# Fitting a nanobody to a prolyl-tRNA editing protein

The starting design was a 118-residue nanobody that the model could not place reliably on its target, a prolyl-tRNA editing protein from Eubacteriales. All structures and binding effects here are computed predictions that only experiments could confirm.

Target: MDILGVLKELNIEYKLQEHKAVYTVEDLQDVFIEMEGIGCKNLFLKDAKKKLFLYTLPDNKSADLKTLPEKINSKRLSFANENDLQEYLGLTQGSVTPLGIINDKEQKVTVLLDKELKNNKVLIHPNRNTATVSIKYDDLIKFIKHCGNEYIEI

Starting nanobody: QVQLQESGGGLVQPGGSLRLSCAASGFISDDSVMSWVRQAPGEGREWVSSILVSDGSTYYADSVKGRFTIARDNVKNTLYLLMDSLKSDDTAVYYCARQILPYPGASWGQGTQVTVSS

Modelled complex:
């Protein structure tokens, strides 16, 4: 699925920066992300009943996985494994992004959006770790609605 | 989110020294990489130095090794670049940045001008 083409079809404005995959500090010599937005981390989670959640939050924030089940009415949460990531989102560990829900054909993943992202642009991967896009938070919600997945602002 | 503000730039003669500061407002997580990046007039940005918040490991571009020292003060939430033996080709705007690998994004400061001239 051409994720940038989907964003264009939805009239979602984005800035794009291509870069090499960054795994180590030495890789930073060649990579500078200069676009506006909150850098995000994305946690792919599974509860004890095998419900799936993808939590997007500021990269500088710690997720409180012990209190999160109460907020989202789930069972106890743990990290989904790499097989789950591949199966449901078609992604690998270095490329986790809410845009991966385009591959979730049965809408099994619920997206969790940290409230600190509201009224900001967010920096996320366009389903590969060799690029980054900057898009508005409200446009991320527009994308999620297009895919048909549930989302919760937490 | 982190807001970064550089200071300490100025005019200095070749062979001189400066200390740059980057004050961070907001939480700097242990998995952060703090960096100095510079840009000379008419040129692209050049990475200068990085420090890992987690263990204090430091990294330097070959062009500055032995002359520049990166350091961080956790109490003041401030990143420093101690520049010794300055050369004219160190003239640039110096930016402070914070990244968390492998996640996309960086927080950037506004930059501080360093000019090395006789």
């Amino acid at each position: 699925m051409d994720i940038l083409g989907v964003l264009k079809e939805l009239n979602i404005e984005y800035k794009l920066q291509e870069h090499k995959a960054v795994y180590t500090v030495e890789d930073l010599q060649d990579v500078f992300i200069e676009m506006e937005g909150i850098g995000c981390k994305n946690l792919f989670l599974k509860d004890a009943k095998k419900k799936l959640f993808l939590y997007t939050l500021p990269d500088n924030k710690s997720a409180d996985l012990k209190t999160l089940p109460e907020k989202i009415n789930s069972k106890r949460l743990s990290f989904a494994n790499e097989n789950d990531l591949q199966e449901y989102l078609g992604l690998t560990q270095g490329s986790v992004t809410p845009l991966g829900i385009i591959n979730d054909k049965e809408q099994k993943v619920t997206v969790l959006l940290d409230k600190e992202l509201k009224n900001n642009k967010v920096l996320i991967h366009p389903n590969r770790n060799t690029a980054t896009v900057s898009i508005k938070y409200d446009d991320l919600i527009k994308f999620i609605k297009h895919c048909g997945n549930e989302y919760i602002e937490i | 989110q982190v807001q970064l503000q550089e200071s300490g730039g100025g005019l200095v003669q070749p062979g001189g020294s400066l200390r740059l500061s980057c004050a961070a407002s907001g939480f700097i997580s242990d998995d952060s990489v703090m960096s100095w990046v510079r840009q000379a007039p008419g040129e692209g940005r050049e990475w200068v130095s990085s420090i890992l918040v987690s263990d204090g490991s430091t990294y330097y571009a070959d062009s500055v090794k032995g002359r520049f020292t990166i350091a961080r003060d956790n109490v003041k939430n401030t990143l420093y670049l101690l520049m010794d033996s300055l050369k004219s080709d160190d003239t640039a705007v110096y930016y402070c940045a914070r990244q968390i690998l492998p996640y996309p994004g960086a927080s950037w400061g506004q930059g501080t001008q360093v000019t090395v001239s006789s």

Residues are numbered sequentially along each chain, rather than by an antibody scheme. Every mutation was made in the nanobody, and each round was compared with its parent, the best design up to that point.

## Round 1: S29→T/Y59→R/L101→T/A106→L

These mutations spanned all three binding loops: S29 in CDR1, Y59 in CDR2, and L101 and A106 in CDR3. None of the old residues had dependable contacts. The variant underperformed in silico. It too lacked a settled position, so no particular interaction could be blamed.

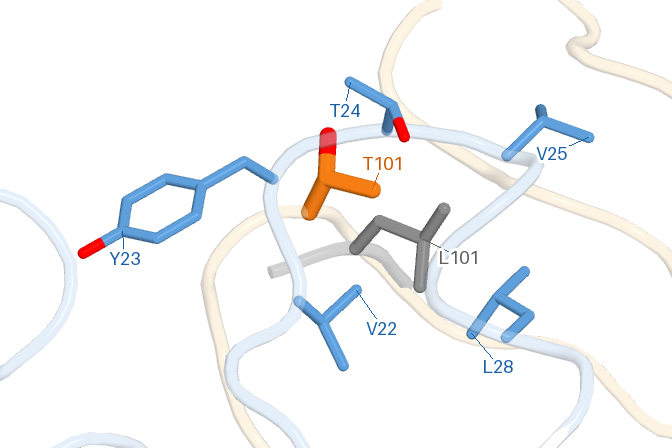
L101→T with target V22, Y23, T24, V25 and L28, showing the old side chain in gray, the new one in orange and target residues in blue. Only one of the repeated predictions is pictured each time, with dashes for its possible hydrogen bonds; the text counts only contacts that most of the models share.

## Round 2: F27→L/S32→F/L101→D

CDR1 lost an aromatic ring at position 27 and gained one at 32, while a hydrophobic leucine in CDR3 became a negatively charged aspartate. The combination was computed to be unfavorable, and the nanobody's placement stayed uncertain.

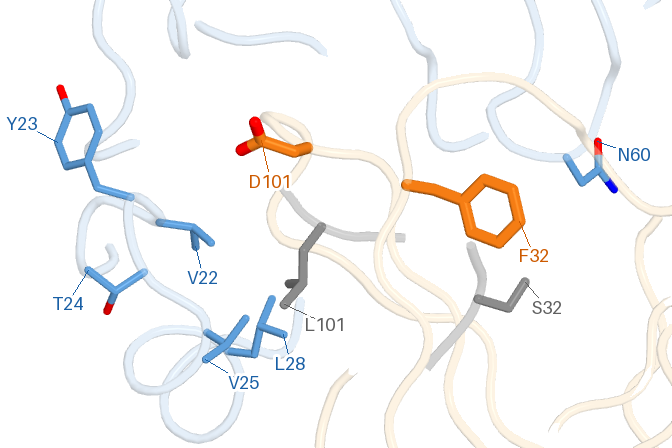
L101→D and S32→F with target V22, Y23, T24, V25, L28 and N60.

## Round 3: Y103→K

A CDR3 tyrosine with no established partner gave way to a flexible, positively charged lysine. By the model, this design was less likely to bind. No trustworthy interface emerged to show why.

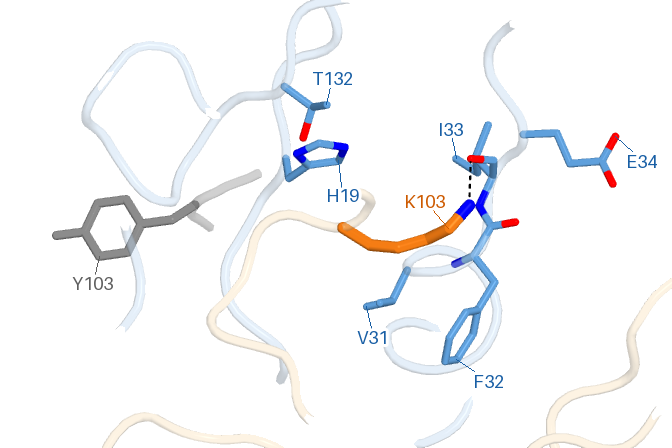
Y103→K with target H19, V31, F32, I33, E34 and T132, the parent laid onto the variant's pose.

## Round 4: S32→D/R98→I/G105→N

This round added an acid to CDR1, removed a positive charge at the base of CDR3 and replaced a flexible glycine farther along that loop. Together, the mutations were expected to reduce affinity. The binding geometry remained unresolved.

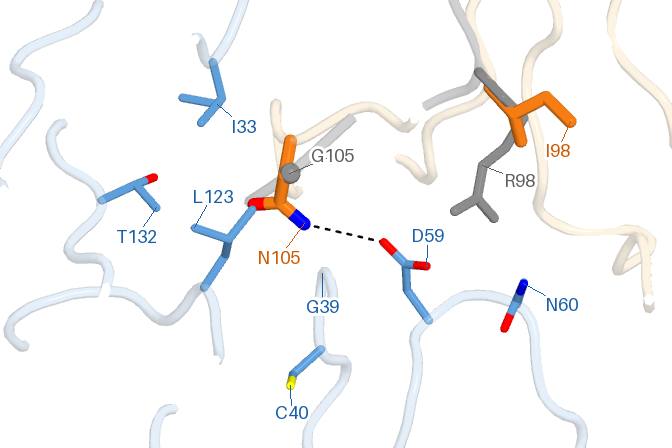
G105→N and R98→I with target I33, G39, C40, D59, N60, L123 and T132.

## Round 5: Q99→I

The polar glutamine at CDR3 position 99, whose contacts were unknown, became a branched, hydrophobic isoleucine. The swap was computed to be unfavorable. It produced no convincing placement, and the starting design remained the parent.

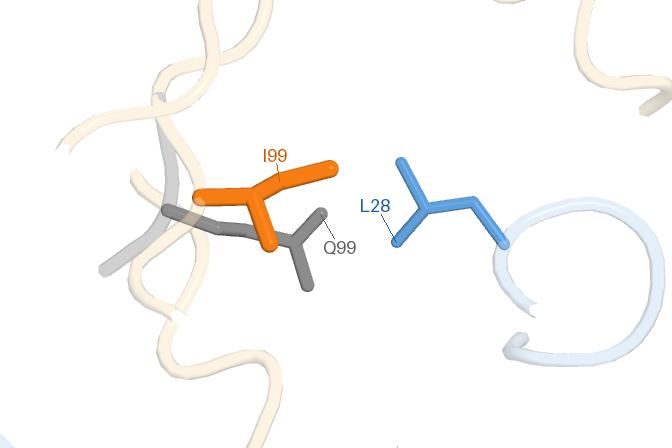
Q99→I with target L28, the parent laid onto the variant's pose.

## Round 6: I28→L/I100→Y/P104→Y

A conservative change in CDR1 accompanied two new tyrosines in CDR3, one replacing a rigid proline. This variant underperformed its parent in silico. With neither design docked reliably, the cause was unclear.

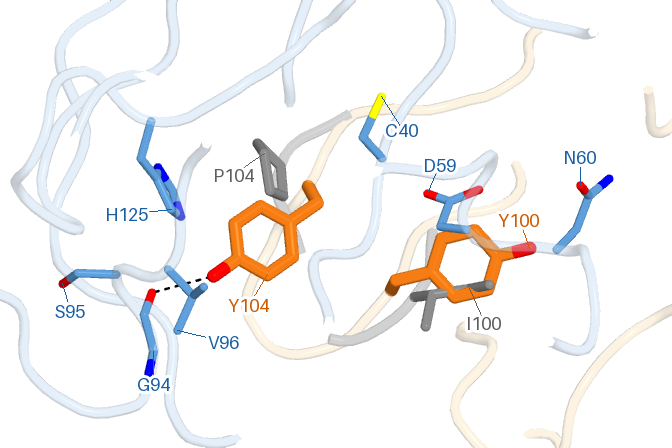
P104→Y and I100→Y with target C40, D59, N60, G94, S95, V96 and H125.

## Round 7: Q99→R

CDR3's Q99, still without a defined partner, became a longer, positively charged arginine. The mutation was expected to enhance affinity greatly, and the variant became the parent.

The nanobody now had a defined site. R99 hydrogen-bonded to the backbone of target L28 and V31 and rested against L28. Backbone carbonyls are often exposed where a helix ends, as one does here, and arginine can donate hydrogen bonds to several at once. That probably supplied an anchor that glutamine, with less reach, and isoleucine, with no side-chain donors, could not.

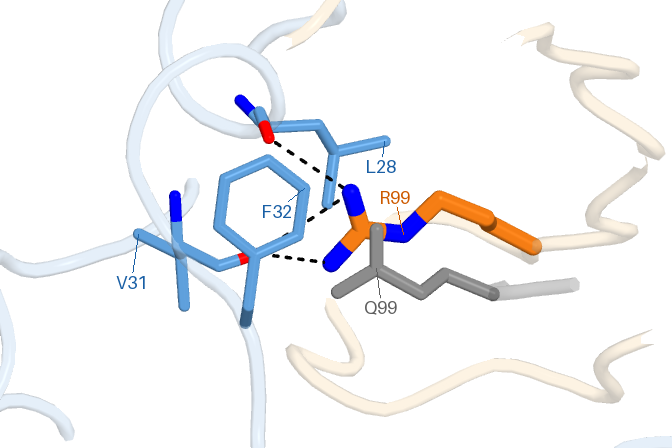
Q99→R with target L28, V31 and F32.

## Round 8: S32→A/L52→K/I100→Y/P102→Y

In the parent, CDR1's S32 had no consistent contact, and CDR2's L52 lay against target V25. In CDR3, I100 touched target D59, while P102 only grazed target V22 and G94. The variant outperformed the parent in silico, and all four mutations were carried forward.

Y100 kept the contact with target D59 and added a hydrogen bond to its backbone. Y102 settled against target Q93 and G94, K52 still met target V25, and A32 remained unengaged. Nearby, L101 picked up target V22, P104 moved from target H19 and I33 to L123 and I124, and Y103 lost a hydrogen bond to the backbone of target N42. The larger rings may have fitted CDR3 more closely to the surface, but no mutation could be credited individually.

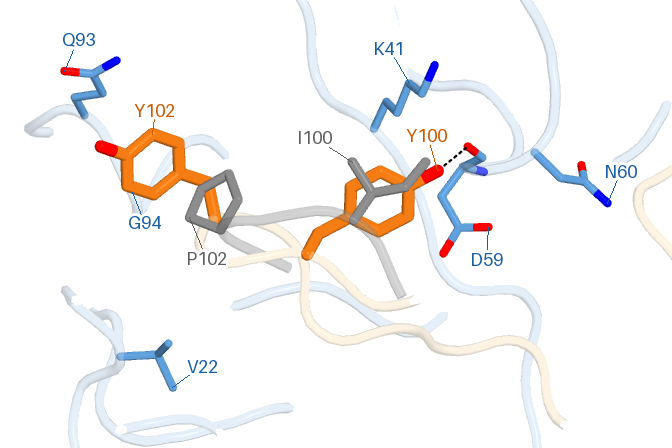
I100→Y and P102→Y with target V22, K41, D59, N60, Q93 and G94.

## Round 9: V33→I/R99→N/Y103→S

CDR1's V33 sat against target V25 and L28. In CDR3, R99 held the backbone of target L28 and V31, and Y103 leaned on target K41. By the model, the triple mutant was far less likely to bind.

I33 kept the same partners. N99 still touched target L28 but made neither hydrogen bond. S103 left target K41 and hydrogen-bonded to target D59 and the C40 backbone. Elsewhere, Y100 gained target N60 as V2 lost it, and F27 lost target S62. Asparagine's short reach was a plausible cause of the decline, though the accompanying mutations could have contributed.

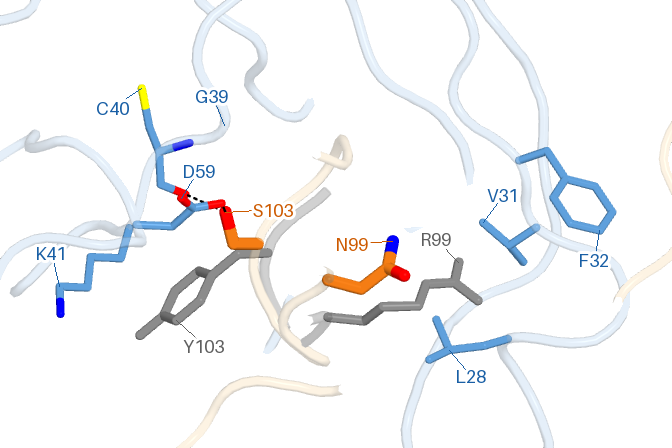
Y103→S and R99→N with target L28, V31, F32, G39, C40, K41 and D59.

## Round 10: F27→L/S50→G/Y100→F

F27 in CDR1 contacted target S62, S50 in CDR2 just brushed target V25, and Y100 lay against target D59 while bonding to its backbone. This set was computed to be favorable and became the new parent.

L27 reached both K61 and S62 on the target, while G50 stayed at the fringe of target V25. F100 gave up the hydrogen bond and sat against target K41 and D59. The nanobody's D31 also gained a salt bridge to target K41, and P104 lost target I124. A better fit around the target's 59–62 loop may have helped, although the three effects were entangled.

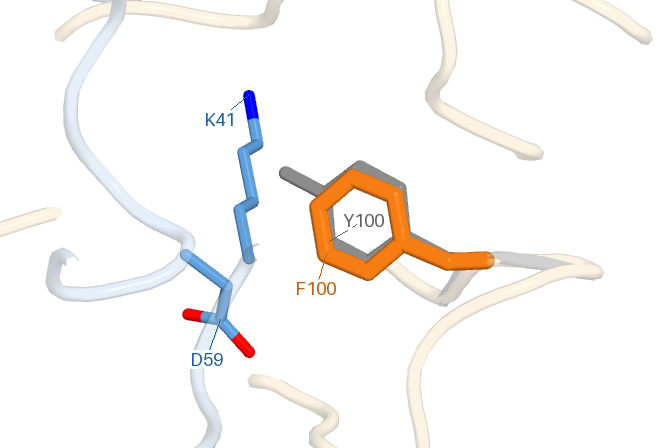
Y100→F with target K41 and D59.

## Round 11: V33→W/R99→T/F100→N/Y102→T

V33 touched target V25 and L28, and R99 made its backbone hydrogen bonds while lying along target L28 and F32. F100 met target K41 and D59. Y102 covered target Q93 and G94, its own backbone bonding to target H125. Replacing all four was expected to reduce affinity sharply.

The model could no longer position the nanobody with confidence. Tryptophan may have crowded the target helix, and the smaller polar residues probably removed much of CDR3's grip.

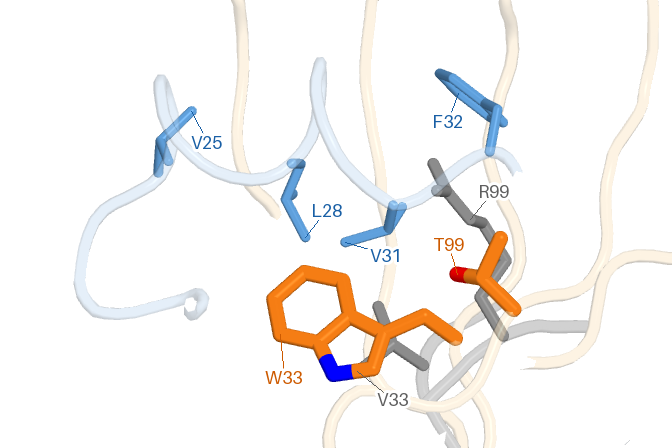
V33→W and R99→T with target V25, L28, V31 and F32.

## Round 12: F100→Y

This mutation returned a hydroxyl to the CDR3 ring beside target K41 and D59. Tyrosine underperformed phenylalanine in silico, so F100 stayed.

Y100 touched both residues and regained the hydrogen bond to the target D59 backbone. R98 picked up target N60 and P104 recovered target I124, while L27 lost target S62. These contacts did not readily explain the result. Perhaps the hydrogen bond failed to repay the cost of stripping water from the hydroxyl.

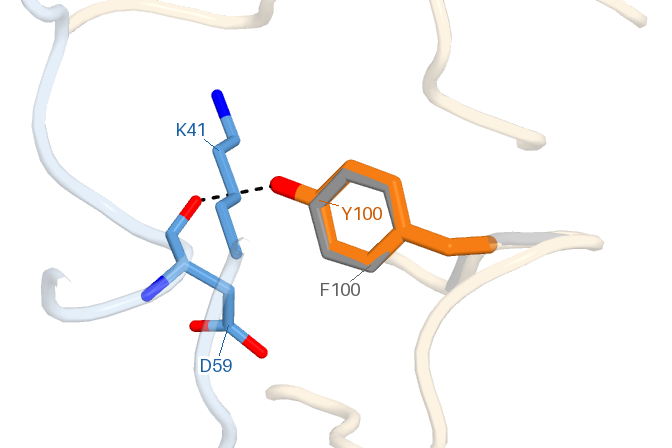
F100→Y with target K41 and D59.

## Round 13: S29→T/G50→R/P104→D

S29 in CDR1 hydrogen-bonded to target K41, G50 in CDR2 skimmed target V25, and P104 in CDR3 nestled against target L123, H125 and T132. The mutations were computed to be strongly unfavorable.

No reliable placement survived. Aspartate may have been poorly suited beside a hydrophobic leucine, or arginine too bulky for a glycine's space, but neither was tested alone.

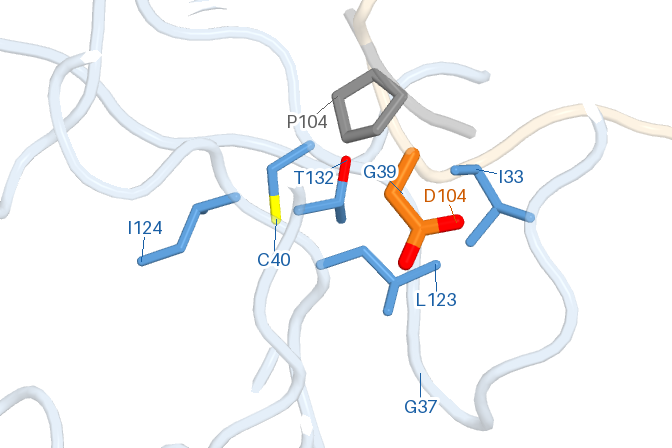
P104→D with target I33, G37, G39, C40, L123, I124 and T132, the variant laid onto the parent's pose.

## Round 14: L27→F/F100→G/A106→G

CDR1's L27 lay against target K61 and S62. In CDR3, F100 contacted target K41 and D59, and A106 made glancing contact with that same aspartate. The resulting design was much less likely to bind, by the model.

Its position on the target became uncertain. The two glycines probably cost packing surface and loosened CDR3, although the change at 27 could also have mattered.

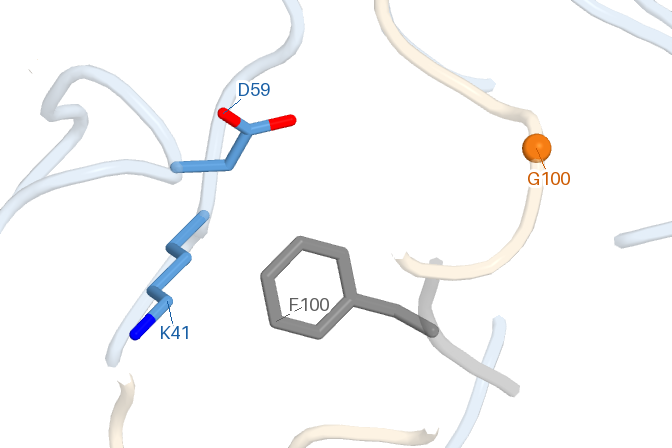
F100→G with target K41 and D59, the variant laid onto the parent's pose.

## Round 15: D31→E

CDR1's D31 formed a salt bridge with target K41, and glutamate offered the same charge on a side chain one carbon longer. The change was computed to be roughly neutral, and the parent was kept.

E31 hardly reached target K41. S29 and F100 also lost their contacts with that lysine, and L27 lost target S62. That these losses mattered so little suggested that the network around target K41 was secondary.

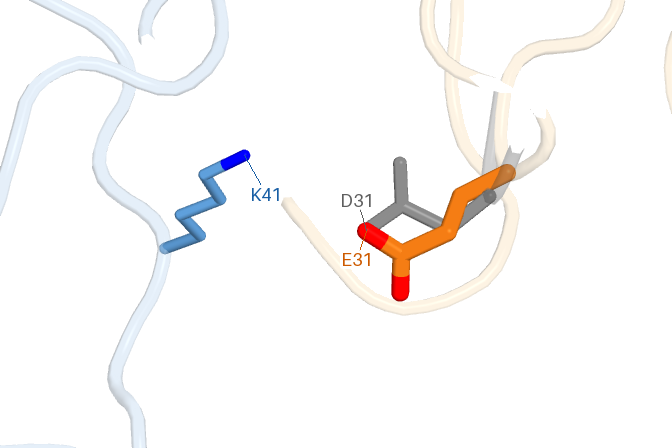
D31→E with target K41.

## The best design

The design from round 10 was best overall, carrying F27→L/S32→A/S50→G/L52→K/Q99→R/I100→F/P102→Y. It far outperformed the starting nanobody in silico and had a confidently predicted interface.

Final nanobody: QVQLQESGGGLVQPGGSLRLSCAASGLISDDAVMSWVRQAPGEGREWVSGIKVSDGSTYYADSVKGRFTIARDNVKNTLYLLMDSLKSDDTAVYYCARRFLYYPGASWGQGTQVTVSS

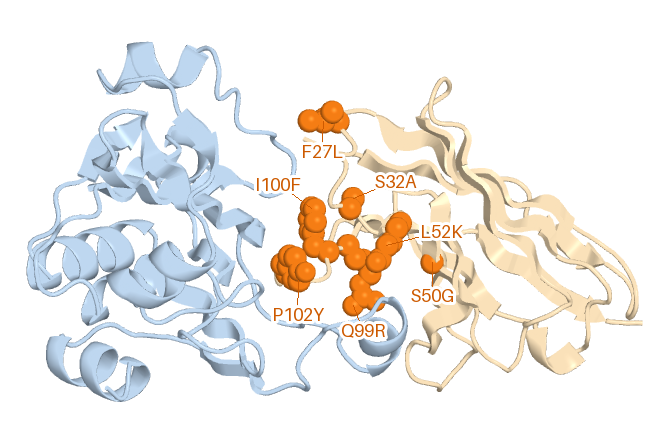
The final complex, with the target in pale blue, the nanobody in pale orange and side chains that differ from the start as orange spheres.

## What this target wants

The predictions most clearly favor arginine at nanobody position 99, long enough to hydrogen-bond to the backbone of target L28 and V31. Hydrophobic contacts surround this anchor: nanobody V33 and L101 cover target V25 and L28, while framework V37, R45 and W108 meet target F32. Nanobody W47, K52 and Y59 extend the contact along the target helix.

Elsewhere in CDR3, the favored design has phenylalanine at 100 against target K41 and D59, tyrosine at 102 against target Q93 and G94, and proline at 104 against target L123, H125 and T132. Of these, only the preference for phenylalanine over tyrosine at 100 was isolated. Salt bridges from R45 to target E34 and from R98 to target D59 add charge pairing, whereas the one from D31 to target K41 appears dispensable.

The predictions disfavor combinations that shorten R99, trade CDR3's rings for small residues, or put charges at 50 and 104. They also caution against judging a design by its hydrogen bonds alone, since at position 100 the plain ring came out ahead of the one that made an extra bond.